User: What surface does this minibinder cover on its target, the tRNA threonylcarbamoyladenosine biosynthesis protein TsaE from Rhodobacterales?

Target: MCSRSVSLTLSSSDETASLARHIAPLLTAGDVLLLDGPIGAGKSFFARTLILDLLPVPEDIPSPTFTLVQIYDAPDFEIWHCDLYRLSTPYEVQELGIEDAFQDAVCLIEWPDRLGDLTPPDALTLALSLTDMPGERNAVITATDPKWFPLLESLDV

Starting binder: MSYEEMRREFLRLLRRVAKHAKKKDEEKFAKHFAFQAAFFAKSEEGKEIVKEIFEEYGVEFDEDFDPEEIKKKAYEGLKDLVKEIE

Structure prediction before any mutation:
Amino acid sequence: MCSRSVSLTLSSSDETASLARHIAPLLTAGDVLLLDGPIGAGKSFFARTLILDLLPVPEDIPSPTFTLVQIYDAPDFEIWHCDLYRLSTPYEVQELGIEDAFQDAVCLIEWPDRLGDLTPPDALTLALSLTDMPGERNAVITATDPKWFPLLESLDV
Amino acid sequence: MSYEEMRREFLRLLRRVAKHAKKKDEEKFAKHFAFQAAFFAKSEEGKEIVKEIFEEYGVEFDEDFDPEEIKKKAYEGLKDLVKEIE
């Protein structure tokens, strides 16, 4: 089955937040979001907004840059927010144990190229990039697993 | 990131691991925590933070400890640390 993609222009951080809030209620245990893009593209802002939307009571959403993983309890599943930027080998990724979460939790993975062969084939990829316009981002959302196609159709147009 | 921000982040990690270990597989979360603590302690600031926090809960380190000692002690001691945090 071929991959499918939808491209969006996000005019401001408010639109990045709206995308996060659109996706959040569709997530269930076993869903993995790969958050790709350069520093400053809005990956952490997207993740923080999505987590806050799923939590019944707001809490601090710290960057997992130094701890590598932060875990939150949503009503029906755990949320694993992971930042793999500082990892340098596949063995470090395995020791972190995030593949245990791929089946049982919602995972938000920043810097996902560090997963290598551990990358779930049924993940959704959100690639954020900057444009020439201040505050603007492009978002390309890609999936090969049909479970994501209703989401992609809902974002098209 | 300041020393106090790093310390807060490590405490938050420890408290969340303890919460999950009580609810779920203690062995699995002990392994994850051991790696994260050792990785956090690769910096001098992180090393001192881990030492300070673990010593508050009665975990002692040799004068010249390294991240592998942290990994071992975090793995072996999570059950006791979980009780004392909550």

Reply: Its first two helices cover the target's loop around Pro62, Phe66 and Thr67, strand residues including Ile71 and Trp80, and a helix bearing Glu92, Glu95 and Leu96. Acidic side chains border these hydrophobic patches. All structures and binding effects here are a model's predictions, not measurements.

User: Each round mutates the working design, the best binder so far. Does it gain or lose affinity with glutamate 9 to tyrosine, arginine 16 to phenylalanine, phenylalanine 35 to arginine and phenylalanine 39 to tyrosine?

Reply: It loses predicted affinity, and no reliable pose emerges. The original residues pair with target Glu59 and pack against target Pro62, Leu87 and Leu96, but no single mutation can be blamed.

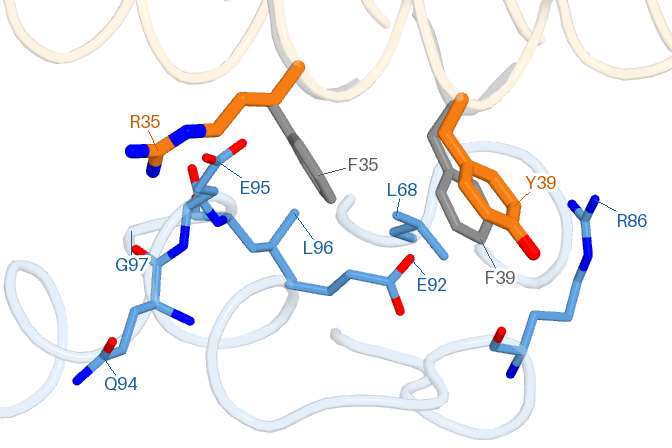
Phenylalanine 39 to tyrosine and phenylalanine 35 to arginine, overlaid on the earlier pose near target Leu68, Arg86 and Glu95, with old side chains gray, new ones orange and target residues blue. Throughout, dashed lines are the polar contacts of just the one model drawn; the text goes by what most predictions agree on, which may be fewer bonds.

User: Does phenylalanine 29 to tyrosine make a stronger binder?

Reply: Yes, stronger in the model, and it becomes the working design. Phe29, on the second helix, packs against target Trp80, whereas Tyr29 only grazes target Glu78. Binder Arg8 gains a salt bridge to target Asp60, but other polar contacts vanish, leaving the gain poorly explained.

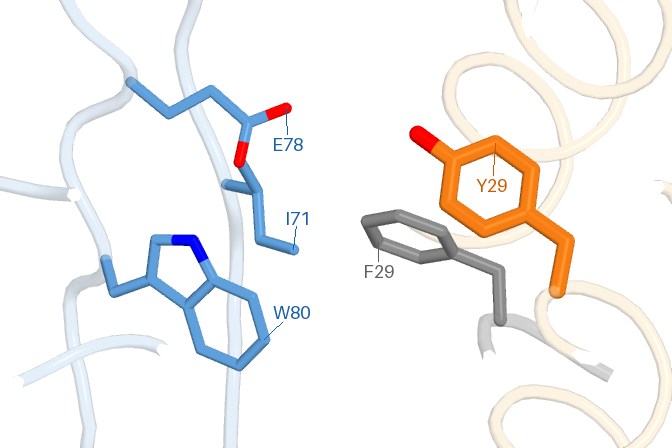
Phenylalanine 29 to tyrosine, near target Ile71, Glu78 and Trp80.

User: Rank leucine 13 to phenylalanine plus phenylalanine 39 to threonine against the working design.

Reply: The working design is predicted to bind far more strongly, and the variant has no dependable placement. Binder Leu13 rests on target Thr67, and binder Phe39 on target Leu68, Arg86 and Leu87. Crowding the first site or underfilling the second could be responsible.

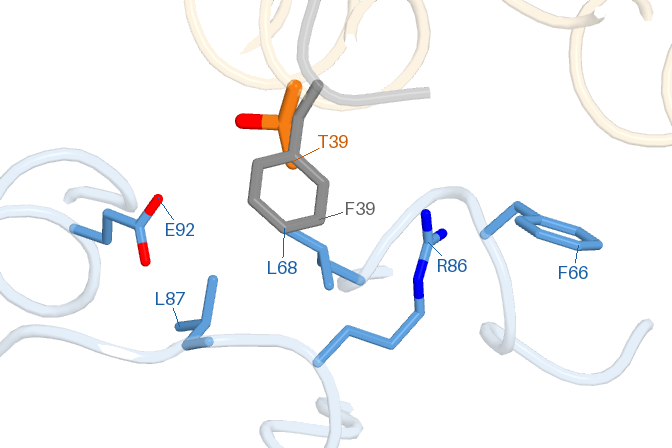
Phenylalanine 39 to threonine, near target Leu68, Arg86 and Leu87.

User: How do methionine 1 to tyrosine, methionine 6 to phenylalanine, arginine 8 to asparagine and phenylalanine 35 to serine stack up?

Reply: Far behind in predicted binding, with the pose uncertain. Both methionines originally touch target Phe66. Asparagine lacks the charge to pair with target Asp60, and serine offers little to cover target Leu96, though these effects are inseparable.

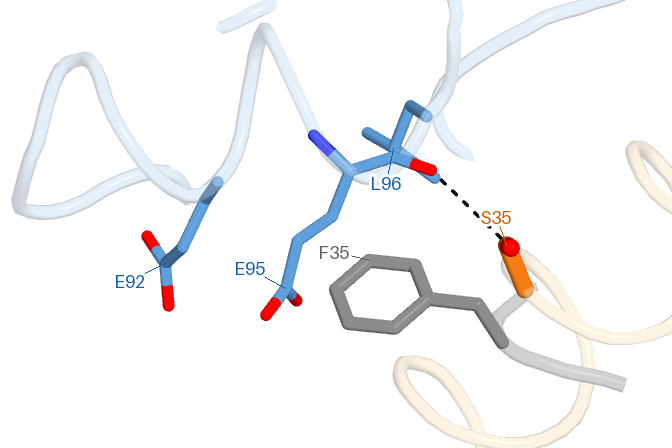
Phenylalanine 35 to serine, near target Glu92, Glu95 and Leu96.

User: Do methionine 6 to lysine, arginine 12 to isoleucine, histidine 32 to threonine and phenylalanine 40 to valine improve or worsen binding?

Reply: They improve predicted binding, and all carry forward. Binder Lys6 and Val40 still touch target Phe66. Binder Ile12 keeps target Pro62, while the salt bridge to target Glu59 passes to binder Arg16. Binder Thr32 hydrogen-bonds to the backbone of target Leu96, where histidine only packed. The credit belongs to the set.

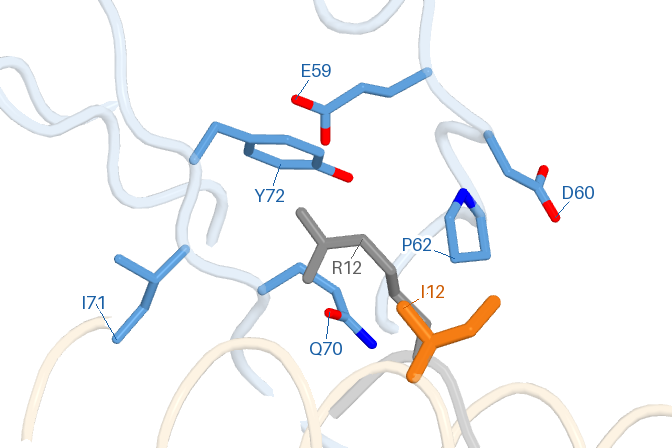
Arginine 12 to isoleucine, near target Glu59, Pro62 and Tyr72.

User: Tell me whether lysine 6 to isoleucine, arginine 8 to asparagine, glutamine 36 to phenylalanine and lysine 71 to alanine affect binding.

Reply: They seem to: predicted binding weakens sharply, and no convincing pose remains. The replacements cannot make the salt bridges to target Asp60 and Glu95, or binder Gln36's hydrogen bond to the backbone of target Val69. Those losses may add up.

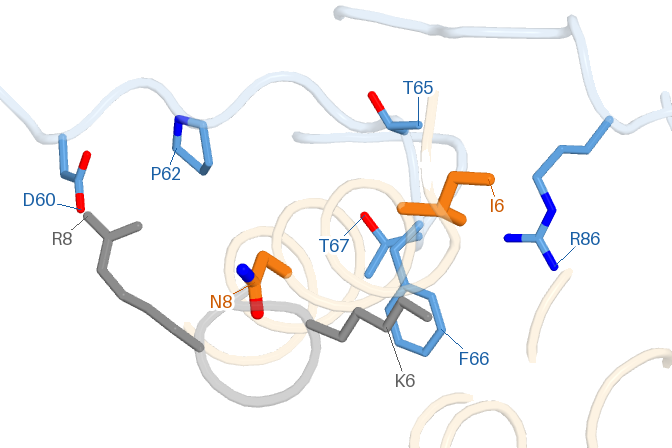
Arginine 8 to asparagine and lysine 6 to isoleucine, overlaid on the earlier pose near target Asp60 and Phe66.

User: Explain whether phenylalanine 35 to lysine gains or loses affinity.

Reply: It loses a great deal of predicted affinity. Phe35, on the second helix, lies against target Glu92, Glu95 and Leu96, while lysine merely brushes target Glu95, Gly97 and Asp100. Positive charge looks apt beside these acids, yet no salt bridge forms there.

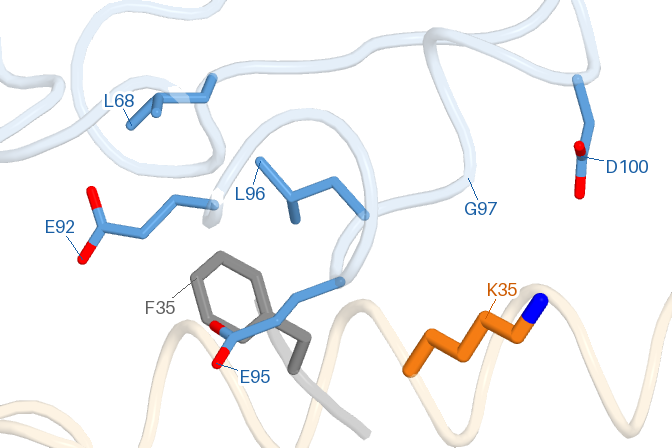
Phenylalanine 35 to lysine, near target Glu95, Leu96 and Asp100.

User: Is the binder stronger with glutamate 9 to arginine, isoleucine 12 to valine, lysine 28 to asparagine and glutamine 36 to methionine?

Reply: No, it is predicted to be much weaker. Binder Arg9 drops glutamate's hydrogen bonds to target Thr65, Phe66 and Thr67, and binder Val12 scarcely reaches target Pro62. Binder Met36 keeps its packing but loses the backbone bond. New bonds to target Ser63 and Asp100 apparently cannot compensate.

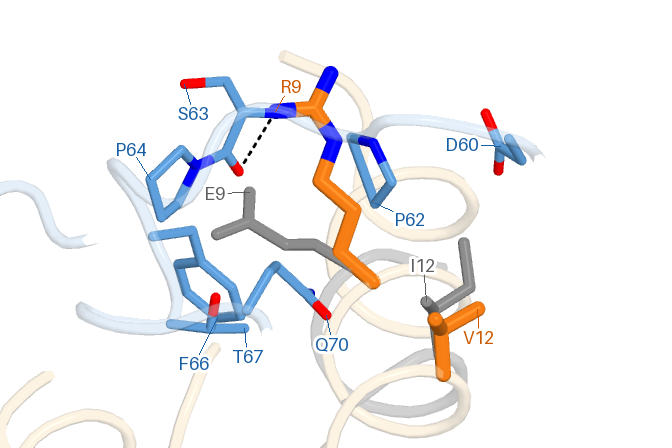
Glutamate 9 to arginine and isoleucine 12 to valine, near target Pro62, Ser63 and Thr67.

User: Which binds more strongly, lysine 23 to leucine or the working design?

Reply: Neither; they look equivalent in the model, so lysine stays. Leucine gives up the first helix's salt bridge to target Asp73, but neighboring binder Lys24 picks it up, plausibly covering the loss.

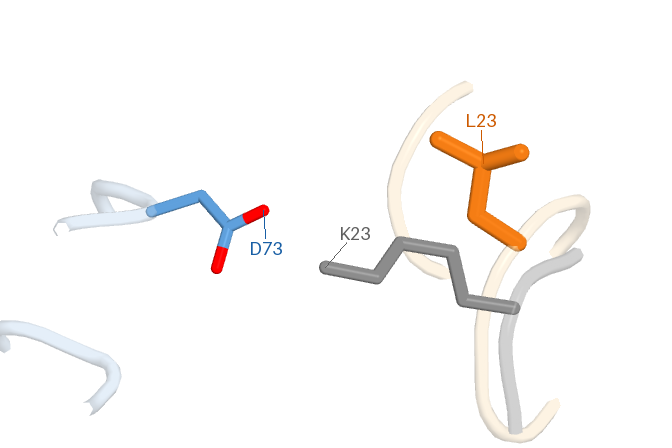
Lysine 23 to leucine, near target Asp73.

User: How does phenylalanine 35 to glutamate compare?

Reply: Predicted binding is roughly level, and phenylalanine stays. Glutamate keeps only the packing on target Glu95, bringing like charges together. New salt bridges from binder Lys24 and Lys28 may offset that, but the contacts don't settle why glutamate fares better than lysine.

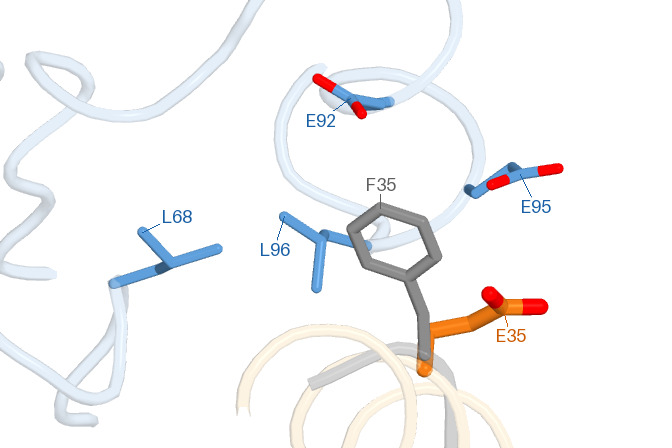
Phenylalanine 35 to glutamate, near target Glu92, Glu95 and Leu96.

User: Is binding improved or worsened by glutamate 9 to phenylalanine, leucine 13 to isoleucine, tyrosine 29 to phenylalanine and phenylalanine 35 to tyrosine?

Reply: Greatly worsened, by prediction, with no trustworthy pose. The phenylalanines cannot reproduce binder Glu9's side-chain bonds to the target loop, or the hydrogen bond binder Tyr29 now makes to target Glu78. Which mutation matters most is unresolved.

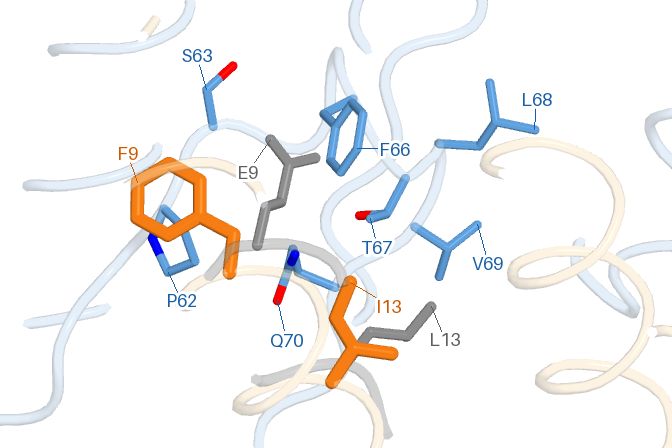
Glutamate 9 to phenylalanine and leucine 13 to isoleucine, near target Pro62, Phe66 and Thr67.

User: Does histidine 20 to leucine affect binding?

Reply: It seems to: predicted binding improves, and leucine is kept. This first-helix position still packs on target Ile71 and Asp73 but releases target Glu78. Binder Lys24 and Lys28 gain salt bridges to those two acids. Leucine probably suits the hydrophobic isoleucine better than polar histidine does.

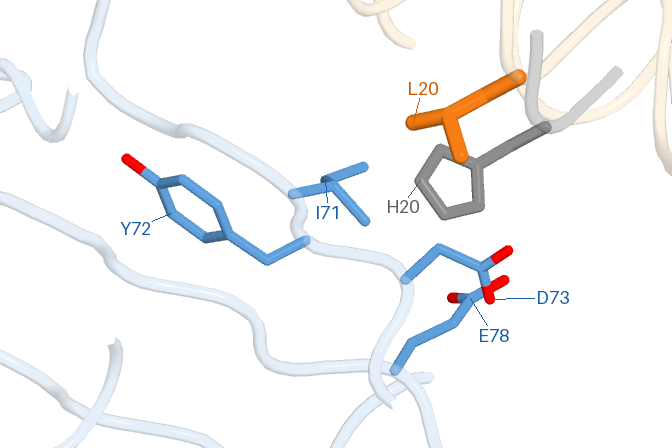
Histidine 20 to leucine, near target Ile71, Asp73 and Glu78.

User: Do alanine 38 to methionine and valine 50 to isoleucine gain or lose affinity?

Reply: Neither; predicted affinity is conserved, and neither is adopted. These positions, on the second and third helices, make no lasting target contact before or after.

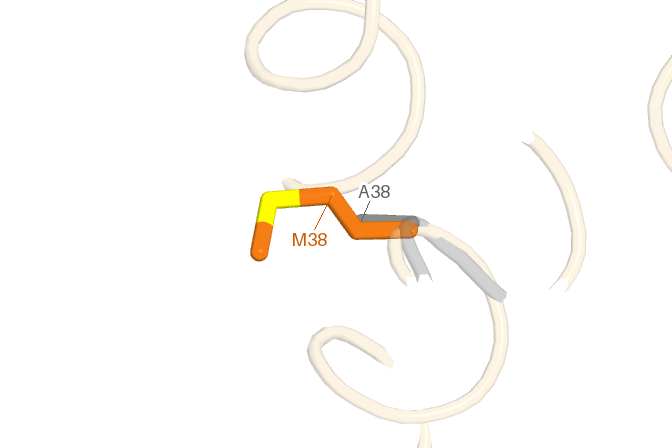
Alanine 38 to methionine, with no target residue close enough to draw.

User: Do glutamate 9 to alanine and phenylalanine 65 to leucine make a stronger binder?

Reply: Yes, stronger as modelled, and both join the working design. Binder Ala9 sheds glutamate's hydrogen bonds to the target loop, packs on target Pro62 and bonds through its backbone to target Gln70. Binder Leu65, in a loop, stays off the interface like its predecessor. Avoiding a buried charge may help, but neither mutation is tested alone.

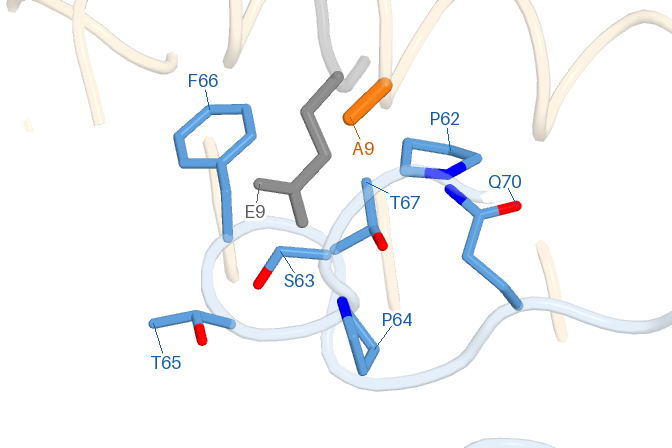
Glutamate 9 to alanine, near target Pro62, Thr67 and Gln70.

User: Rank arginine 8 to tyrosine against the working design.

Reply: Their predicted binding looks equivalent, so arginine remains. Tyrosine replaces the salt bridge to target Asp60 with a hydrogen bond and packing, apparently an even trade.

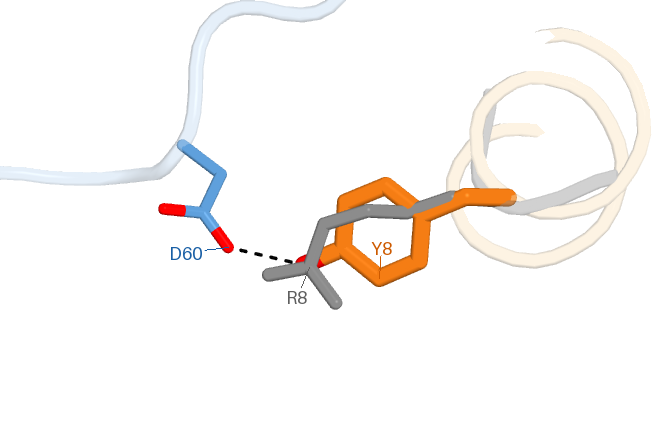
Arginine 8 to tyrosine, near target Asp60.

User: How do alanine 9 to valine, arginine 16 to lysine, phenylalanine 35 to histidine and glutamine 36 to serine stack up?

Reply: Roughly level in predicted binding, so nothing changes. Binder Val9 keeps alanine's contacts, while binder Lys16 loses the links to target Glu59 and Asp60. Binder His35 hydrogen-bonds to target Glu95 and still covers target Leu96, and binder Ser36 retains the backbone bond to target Thr67. Gains and losses may cancel.

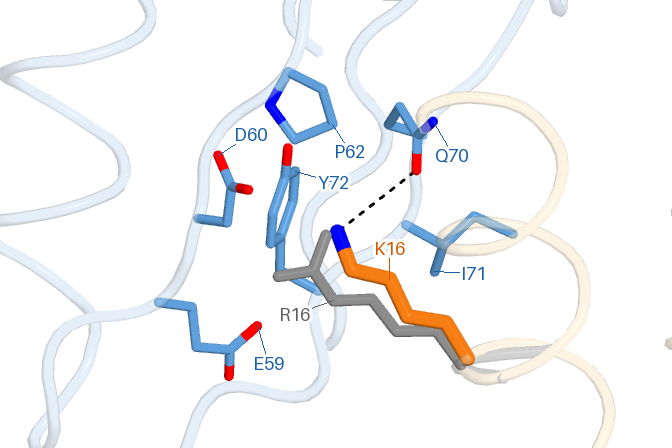
Arginine 16 to lysine, near target Glu59, Asp60 and Tyr72.

User: Can you tell me whether glutamine 36 to histidine improves or worsens binding?

Reply: It worsens predicted binding, so glutamine stays. Histidine packs against target Leu68, Val69 and Leu96 but loses glutamine's hydrogen bonds to the backbone of target Thr67 and Val69. Packing alone seems a poor substitute.

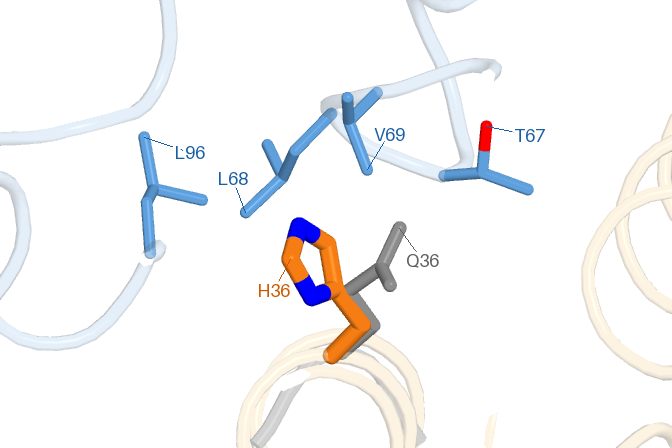
Glutamine 36 to histidine, near target Thr67, Val69 and Leu96.

User: Which design is best overall, and what does this target want?

Reply: The best design is: MSYEEKRRAFLILLRRVAKLAKKKDEEKYAKTFAFQAAFVAKSEEGKEIVKEIFEEYGVEFDEDLDPEEIKKKAYEGLKDLVKEIE

It is predicted to bind far better than the start, with a confidently modelled interface. Its new residues are Lys6, Ala9, Ile12, Leu20, Tyr29, Thr32, Val40 and Leu65.

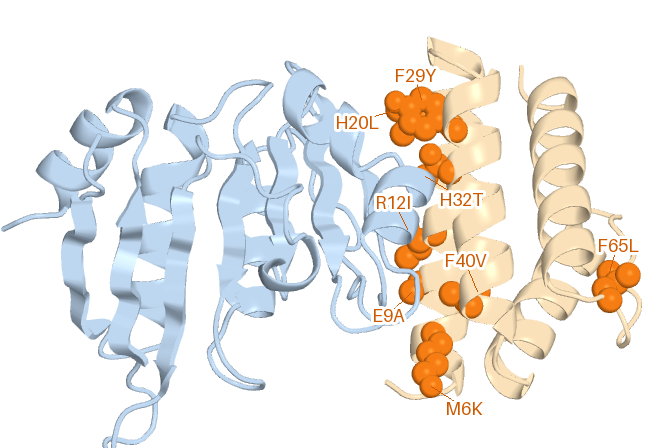
The final complex, target pale blue and binder pale orange, with changed side chains as orange spheres.

On the binder's first helix, the predictions favor small alanine or valine at 9 and isoleucine at 12 against target Pro62, with leucines at 13 and 20 against target Thr67 and Ile71. Arginines and lysines pair with the bordering acids, though individual salt bridges appear replaceable.

On the second helix, they favor tyrosine at 29 for target Glu78, and hydrogen-bond donors at 32 and 36 for the target's backbone. Phenylalanine at 35 covers target Leu96, though glutamate and histidine appear tolerated, and phenylalanine at 39 covers target Leu68 and Leu87.

The clearest things to avoid are lysine at binder position 35 and histidine at 36. Bulky residues at 9 and replacements at 13 or 39 also look risky, although that evidence comes only from combined mutations.